Side-chain replacements in a minibinder against a family 2 glycosyl transferase

The target is a family 2 glycosyl transferase from Winogradskyella sediminis, possibly a single domain of it.

Target sequence: MHVGLIIVFNHFKDSQLKSDFITSLKALHNIKICLVCNSNDDIVLEQLNEIAYHGDHIAVVSTKRTKSTSSAVKAGARYVYNHYNLKYVGYIADFSSLESFEFVKKFESHQQTIITLIKEEIAAKKVKQTYYQSLFSIPKHLDKVLAMSQKIS

Starting binder sequence: QYLLDFLRPAGNKDEIFAIAKYATKKMIKVQKDPELKAQLKEKLDAYEAYRAAKEAAGDDEEDDEDVEDARFDAIDAYIFLYDVKKNQ

Predicted structure:
Amino acid sequence: MHVGLIIVFNHFKDSQLKSDFITSLKALHNIKICLVCNSNDDIVLEQLNEIAYHGDHIAVVSTKRTKSTSSAVKAGARYVYNHYNLKYVGYIADFSSLESFEFVKKFESHQQTIITLIKEEIAAKKVKQTYYQSLFSIPKHLDKVLAMSQKIS
Amino acid sequence: QYLLDFLRPAGNKDEIFAIAKYATKKMIKVQKDPELKAQLKEKLDAYEAYRAAKEAAGDDEEDDEDVEDARFDAIDAYIFLYDVKKNQ
């Protein structure tokens, strides 16, 4: 079990996380989840902490002030690599209640295919991946995997 | 598995990062690949950011989250430098 998932919450205005999304995160026991609050809003941070309280595999990190999307993803990466022995860490750089739920579900369904693709990408590189260079965008890699399925079919 | 475990217990981390910063500057000057050159420049900033974070924290550096974040960034940059040197 060596997979992590980072989800960054930049401008979470939609006040309420859907219960189906929360249930889906809690059900992913085989994945270490890091929710990154990239906001000055204490209400957002409180919501994320409530989710994490009921999921031992779910952690929350706050940037304490709004930072760039890249910096927020790195904050999640520092946490998960520092606390767990992970081989593959995917990220969703900007939470959207509708699209991010779809990405989480699709990631779960296509996890092994995505990992195989990531292994091939790493093997092709001249320089080994560092912690930050090994992070992969879940939406981008889902697009690749789904495009491959359409061409084959 | 990574140099991260090597650097955590080591005592003279500041000297290692000073050497890494110098080596990174020299690699940037001779690097032909524009992407690798840009990556080296990005990693170069990590060493200075760590030094600056420690200076800002003063006596509290051992417990400061910003210092720990910057330290991780510098270690990640050092791993990158090590791999570039090993493959050349």

None of these binders has been made or assayed, and all structures and binding outcomes are computed predictions.

Variant 1. Phe72Leu changes a residue in the binder's fourth helix that rests against Arg78, Tyr81, Tyr131 and Tyr132 of the target. Predicted binding is far weaker than for the starting design, which remains the baseline. The variant cannot be placed reliably on the target. Leucine is hydrophobic but smaller and not flat, so it probably cannot match the ring's fit among the tyrosines and the arginine.

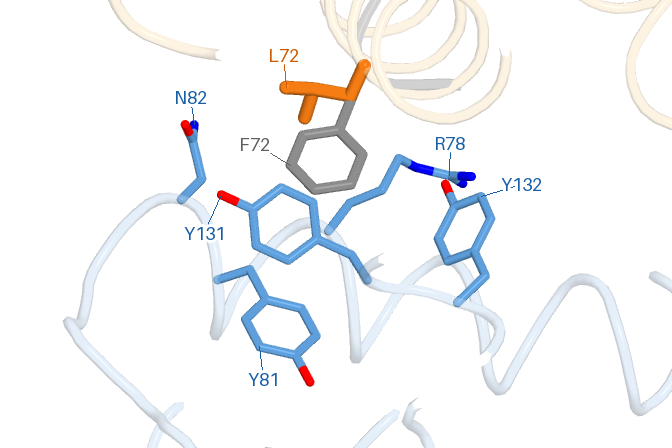
Phe72Leu superposed on the earlier pose, with the old side chain in gray, the new one in orange, and target residues Arg78, Tyr81, Asn82, Tyr131 and Tyr132 in blue. In every panel, a dashed line is a polar contact in that particular model; the discussion ignores those that don't recur across predictions.

Variant 2. In the same helix, Ile79Trp replaces a side chain that touches the target's Thr130 and Tyr131. The variant comes out far behind in the prediction, with no dependable binding arrangement. The indole ring may be too bulky for the space beside these residues.

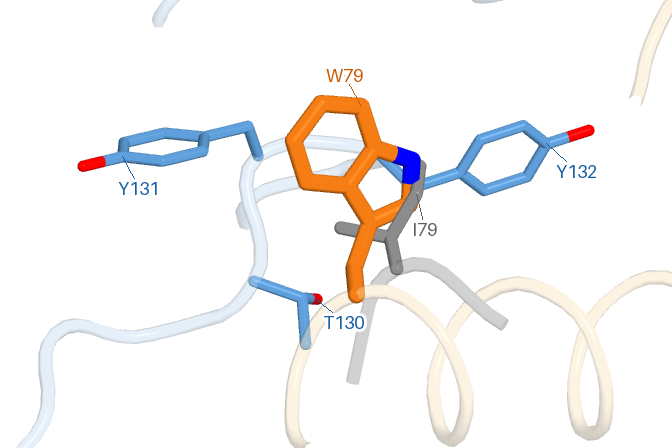
Ile79Trp beside target residues Thr130, Tyr131 and Tyr132.

Variant 3. Asp76Ser alters a fourth-helix aspartate that lies against the target's Thr130 and Tyr132 and hydrogen-bonds to Thr130 and to the backbone of Tyr131 and Tyr132. Predicted binding is much weaker, and the binder's position becomes uncertain. A carboxylate is well suited to accepting hydrogen bonds from the exposed backbone NH groups at the start of a helix. A short, neutral serine is unlikely to reproduce that network.

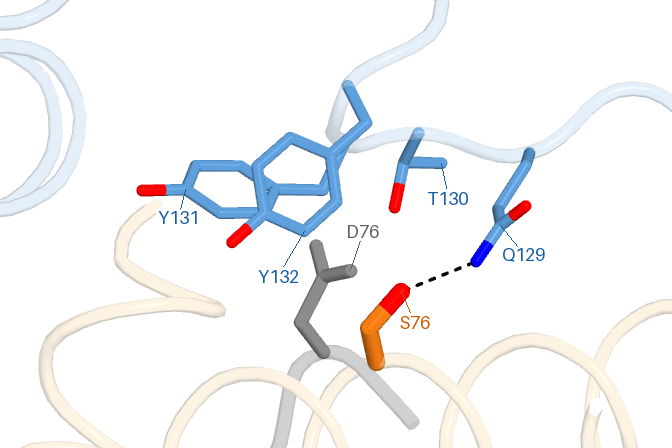
Asp76Ser with target residues Gln129, Thr130, Tyr131 and Tyr132.

Variant 4. Leu4Phe lies in the binder's first helix, where the leucine contacts the target's Tyr131. This variant comes out ahead in the prediction and becomes the baseline. The phenylalanine rests against the target's Tyr81 instead. Its larger, flat ring plausibly offers a better packing surface on this tyrosine-rich patch.

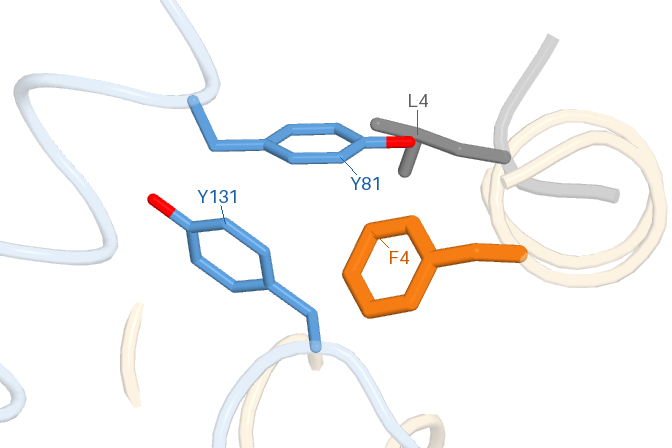
Leu4Phe with target residues Tyr81 and Tyr131.

Variant 5. Phe80Asn replaces a fourth-helix ring that, in the baseline, lies against the target's Thr130 and Gln133. Predicted binding is far stronger, and the replacement is carried forward together with Phe4. Asn80 forms a hydrogen bond to the backbone of the target's Lys128. Elsewhere, binder Gln39 gains a hydrogen bond to target Gln133, while binder Asp76 and Asp83 gain contacts with target Tyr131 and Val127, respectively. The likely explanation is that a compact amide pairs with the exposed loop backbone and lets its neighbours settle closer than the ring allowed.

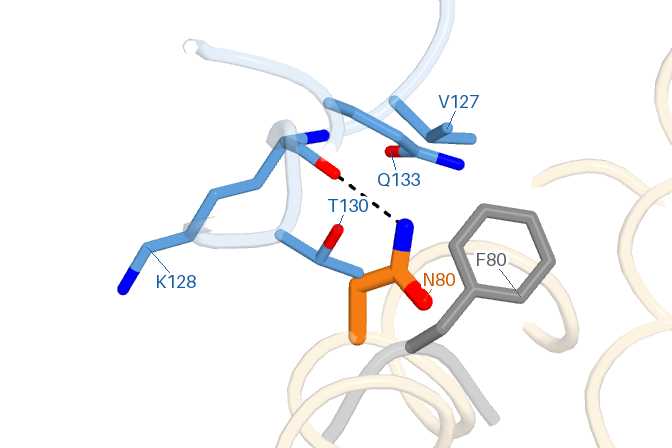
Phe80Asn, with the earlier binder superposed on the new pose, among target residues Val127, Lys128, Thr130 and Gln133.

Variant 6. Asn80Ser exchanges the amide that bonds to the backbone of the target's Lys128 for a hydroxyl. The variant falls far behind in the prediction and has no reliable placement. Serine may be too short to make the same bond. Taken with the phenylalanine result, this suggests that the position needs asparagine's reach and hydrogen-bonding geometry, and that removing bulk is not enough.

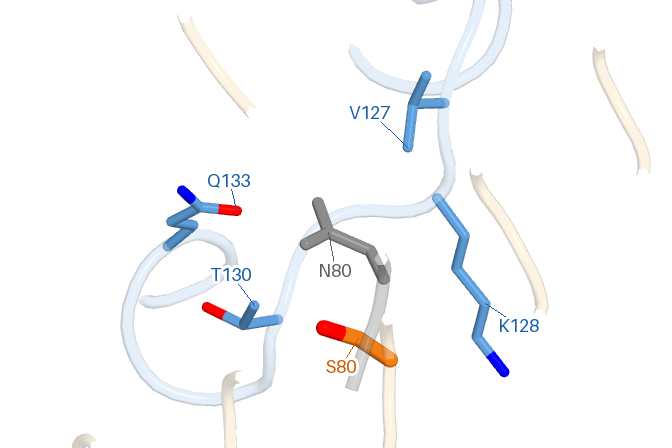
Asn80Ser with target residues Val127, Lys128, Thr130 and Gln133.

Variant 7. Asn87Pro sits at the end of the fourth helix, where the asparagine hydrogen-bonds to the backbone of the target's Lys126 and touches Val127. Predicted binding is much weaker. The proline makes no lasting contact, binder Leu36 and Asp83 lose target Val127, and binder Gln39 loses its bond to target Gln133. At the other end of the helix, binder Glu65 gains packing against target Lys64, and binder Asp66 and Asp69 form salt bridges with target Lys67, without making up the loss. Proline cannot donate a hydrogen bond and may distort the helix end, which could release the target's loop.

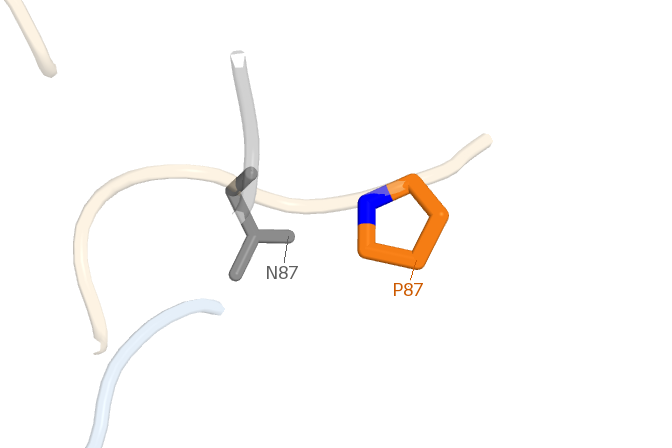
Asn87Pro, with the earlier binder superposed on the new pose and no target residue near enough to show.

Variant 8. Asp76Gln changes the aspartate that bonds to the target's Thr130 and the backbone of Tyr131 and Tyr132, and now rests against each of them. The prediction puts this variant far behind, with its docking unresolved. Glutamine can form hydrogen bonds but is longer and uncharged. Since serine also fares poorly, the site appears to need the charge and length of aspartate.

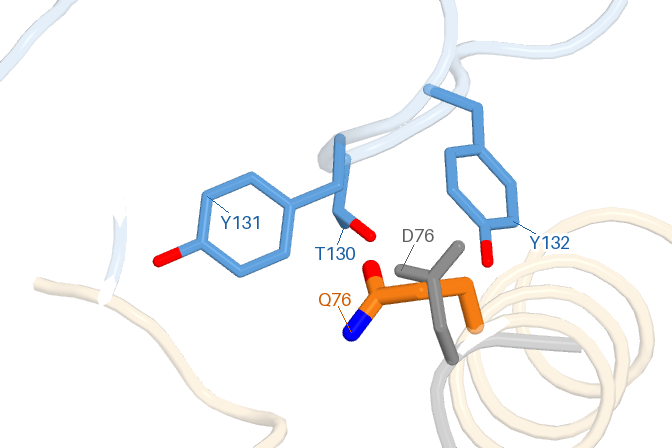
Asp76Gln with target residues Thr130, Tyr131 and Tyr132.

Variant 9. Asp69Tyr replaces a fourth-helix residue that lies against the target's Arg78 and forms a salt bridge with it. Predicted binding weakens sharply, and no trustworthy complex emerges. Tyrosine removes the charge pairing and adds a large ring, either of which could account for the result.

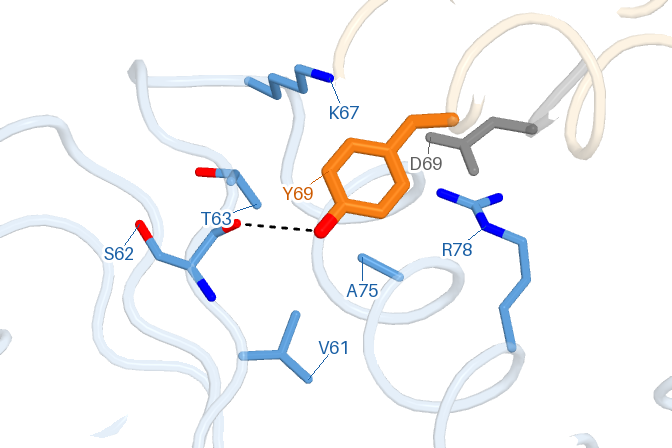
Asp69Tyr with target residues including Lys67, Ala75 and Arg78.

Variant 10. Glu35Arg reverses a charge in the binder's third helix, at a position with no persistent target contact. The variant comes out far behind in the prediction. The arginine does not engage the target either, but the binder loses the Asp33 salt bridge to target Lys126, the Leu36 contact with target Val127 and the Gln39 hydrogen bond to target Gln133. The effect seems indirect, perhaps through repulsion from the target's lysine-bearing loop or a shift of the third helix.

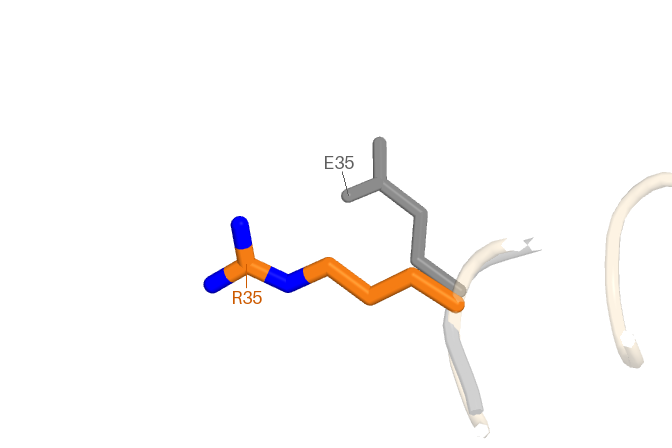
Glu35Arg, with the earlier binder superposed on the new pose and no target residue within drawing range.

Variant 11. Tyr2Glu changes a loop residue near the binder's N-terminus that only grazes the target's Lys128. Predicted binding is essentially unchanged, and the baseline keeps Tyr2. The glutamate finds no stable partner, although binder Arg8 gains a hydrogen bond to target Asn82. Position 2 appears to contribute little with either side chain.

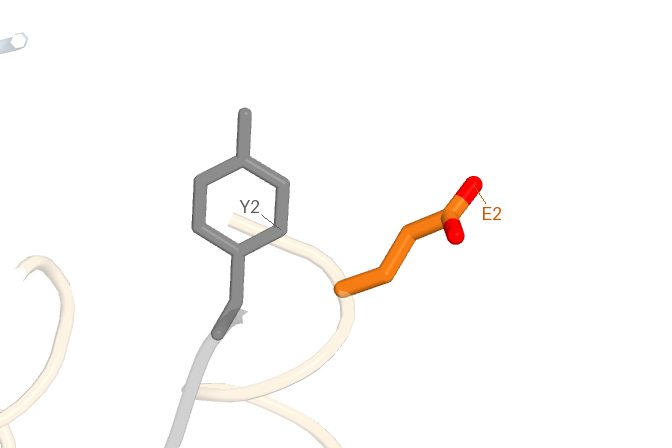
Tyr2Glu, with the earlier binder superposed on the new pose and no target residue close enough to appear.

Variant 12. Ala77Ser adds a hydroxyl to a fourth-helix residue in marginal contact with the target's Thr130. Predicted binding is far weaker, and the binder's placement is uncertain. So slight a contact does not explain the size of the effect. Serine favors helices less than alanine does and might unsettle the segment that carries binder Asp76 and Asn80.

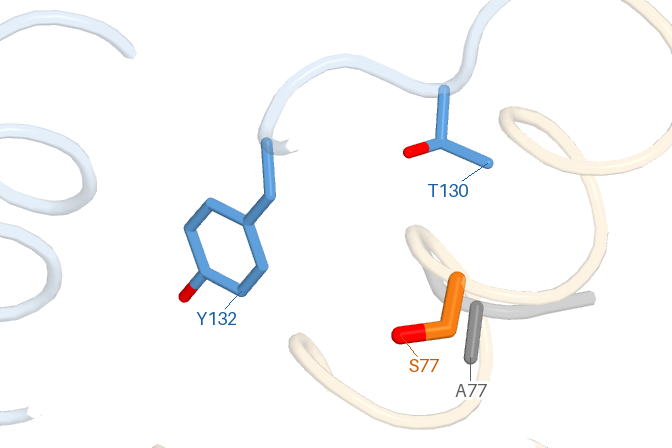
Ala77Ser superposed on the earlier pose, beside target residues Thr130 and Tyr132.

Variant 13. Asp73Phe replaces a fourth-helix aspartate that forms a salt bridge with the target's Arg78 and both touches and hydrogen-bonds to Tyr132. This variant trails far behind in the prediction and yields no dependable complex. Phenylalanine can supply neither polar interaction, and any packing against the tyrosine is apparently no substitute.

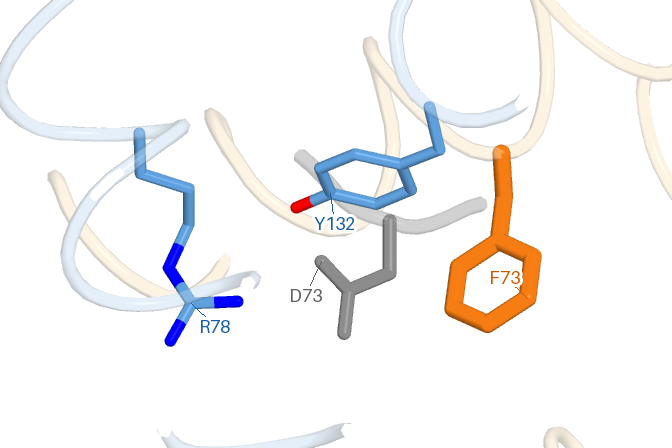
Asp73Phe superposed on the earlier pose, with target residues Arg78 and Tyr132.

Variant 14. Asp83Tyr alters a fourth-helix residue that contacts the target's Val127 and hydrogen-bonds to the backbone of Lys128. Predicted binding drops steeply, and the variant cannot be positioned with confidence. Tyrosine probably crowds the loop and carries its hydroxyl too far out to replace the backbone bond.

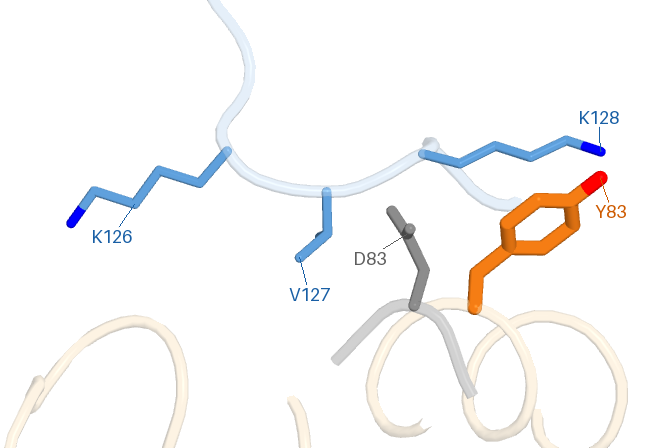
Asp83Tyr superposed on the earlier pose, with target residues Lys126, Val127 and Lys128.

Variant 15. Asn87Asp puts a carboxylate in place of the amide that bonds to the backbone of the target's Lys126 and lies against Val127. The variant comes out behind in the prediction, though by less than the proline variant. Asp87 only brushes those target residues, and binder Asp76 loses its packing against target Thr130. Aspartate has nearly the same shape as asparagine but, like proline, has no side-chain donor, suggesting that Asn87 donates its hydrogen bond to a backbone carbonyl.

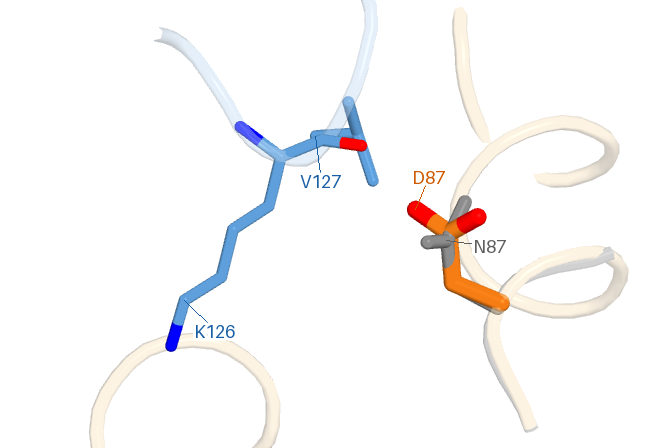
Asn87Asp with target residues Lys126 and Val127.

Variant 16. Val84Ala shortens a fourth-helix side chain that rests against the target's Val127. Predicted binding is much weaker, with no reliable docked arrangement. Alanine likely leaves a gap in the small hydrophobic contact that helps hold this loop.

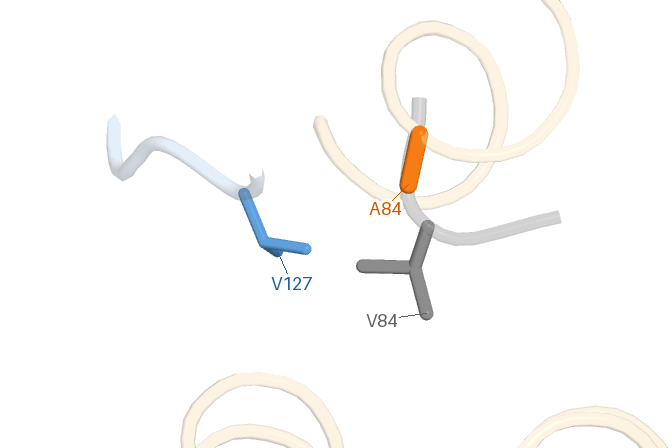
Val84Ala beside target residue Val127.

The best design overall is variant 5, which carries Leu4Phe and Phe80Asn. Its predicted binding is far stronger than that of the starting design, and its interface is modelled with confidence.

Final binder sequence: QYLFDFLRPAGNKDEIFAIAKYATKKMIKVQKDPELKAQLKEKLDAYEAYRAAKEAAGDDEEDDEDVEDARFDAIDAYINLYDVKKNQ

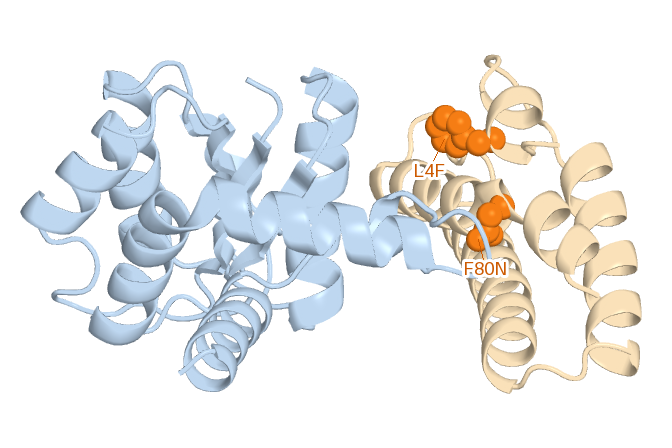
The final complex, with the target in pale blue, the binder in pale orange and the side chains that differ from the start as orange spheres.

The predictions favor a binder whose fourth helix carries most of the interface. Against the target's Arg78, Tyr81, Tyr131 and Tyr132, they favor an aromatic ring at binder position 72, supported by Phe4 against Tyr81. Binder Asp69 and Asp73 supply negative charge for the target's Arg78, and binder Asp76 secures target Thr130 and the backbone that follows it. Binder position 79, next to target Thr130, favors a moderately sized hydrophobic residue such as isoleucine.

Along the target's loop from Lys126 to Lys128, the predictions favor compact polar side chains that bond to the backbone, namely binder Asn80, Asp83 and Asn87, with Val84 covering target Val127. Binder Asp33, Leu36 and Gln39 add contacts nearby, and Glu65 pairs with target Lys64 at the far end, though these positions are not themselves varied.

The predictions disfavor bulky aromatics at binder positions 69, 73, 79, 80 and 83, smaller side chains in place of Phe72, Asp76, Asn80 or Val84, and glutamine at 76. They also argue against losing the amide at 87, and against arginine at 35 or serine at 77, even though those two positions make little or no direct contact with the target.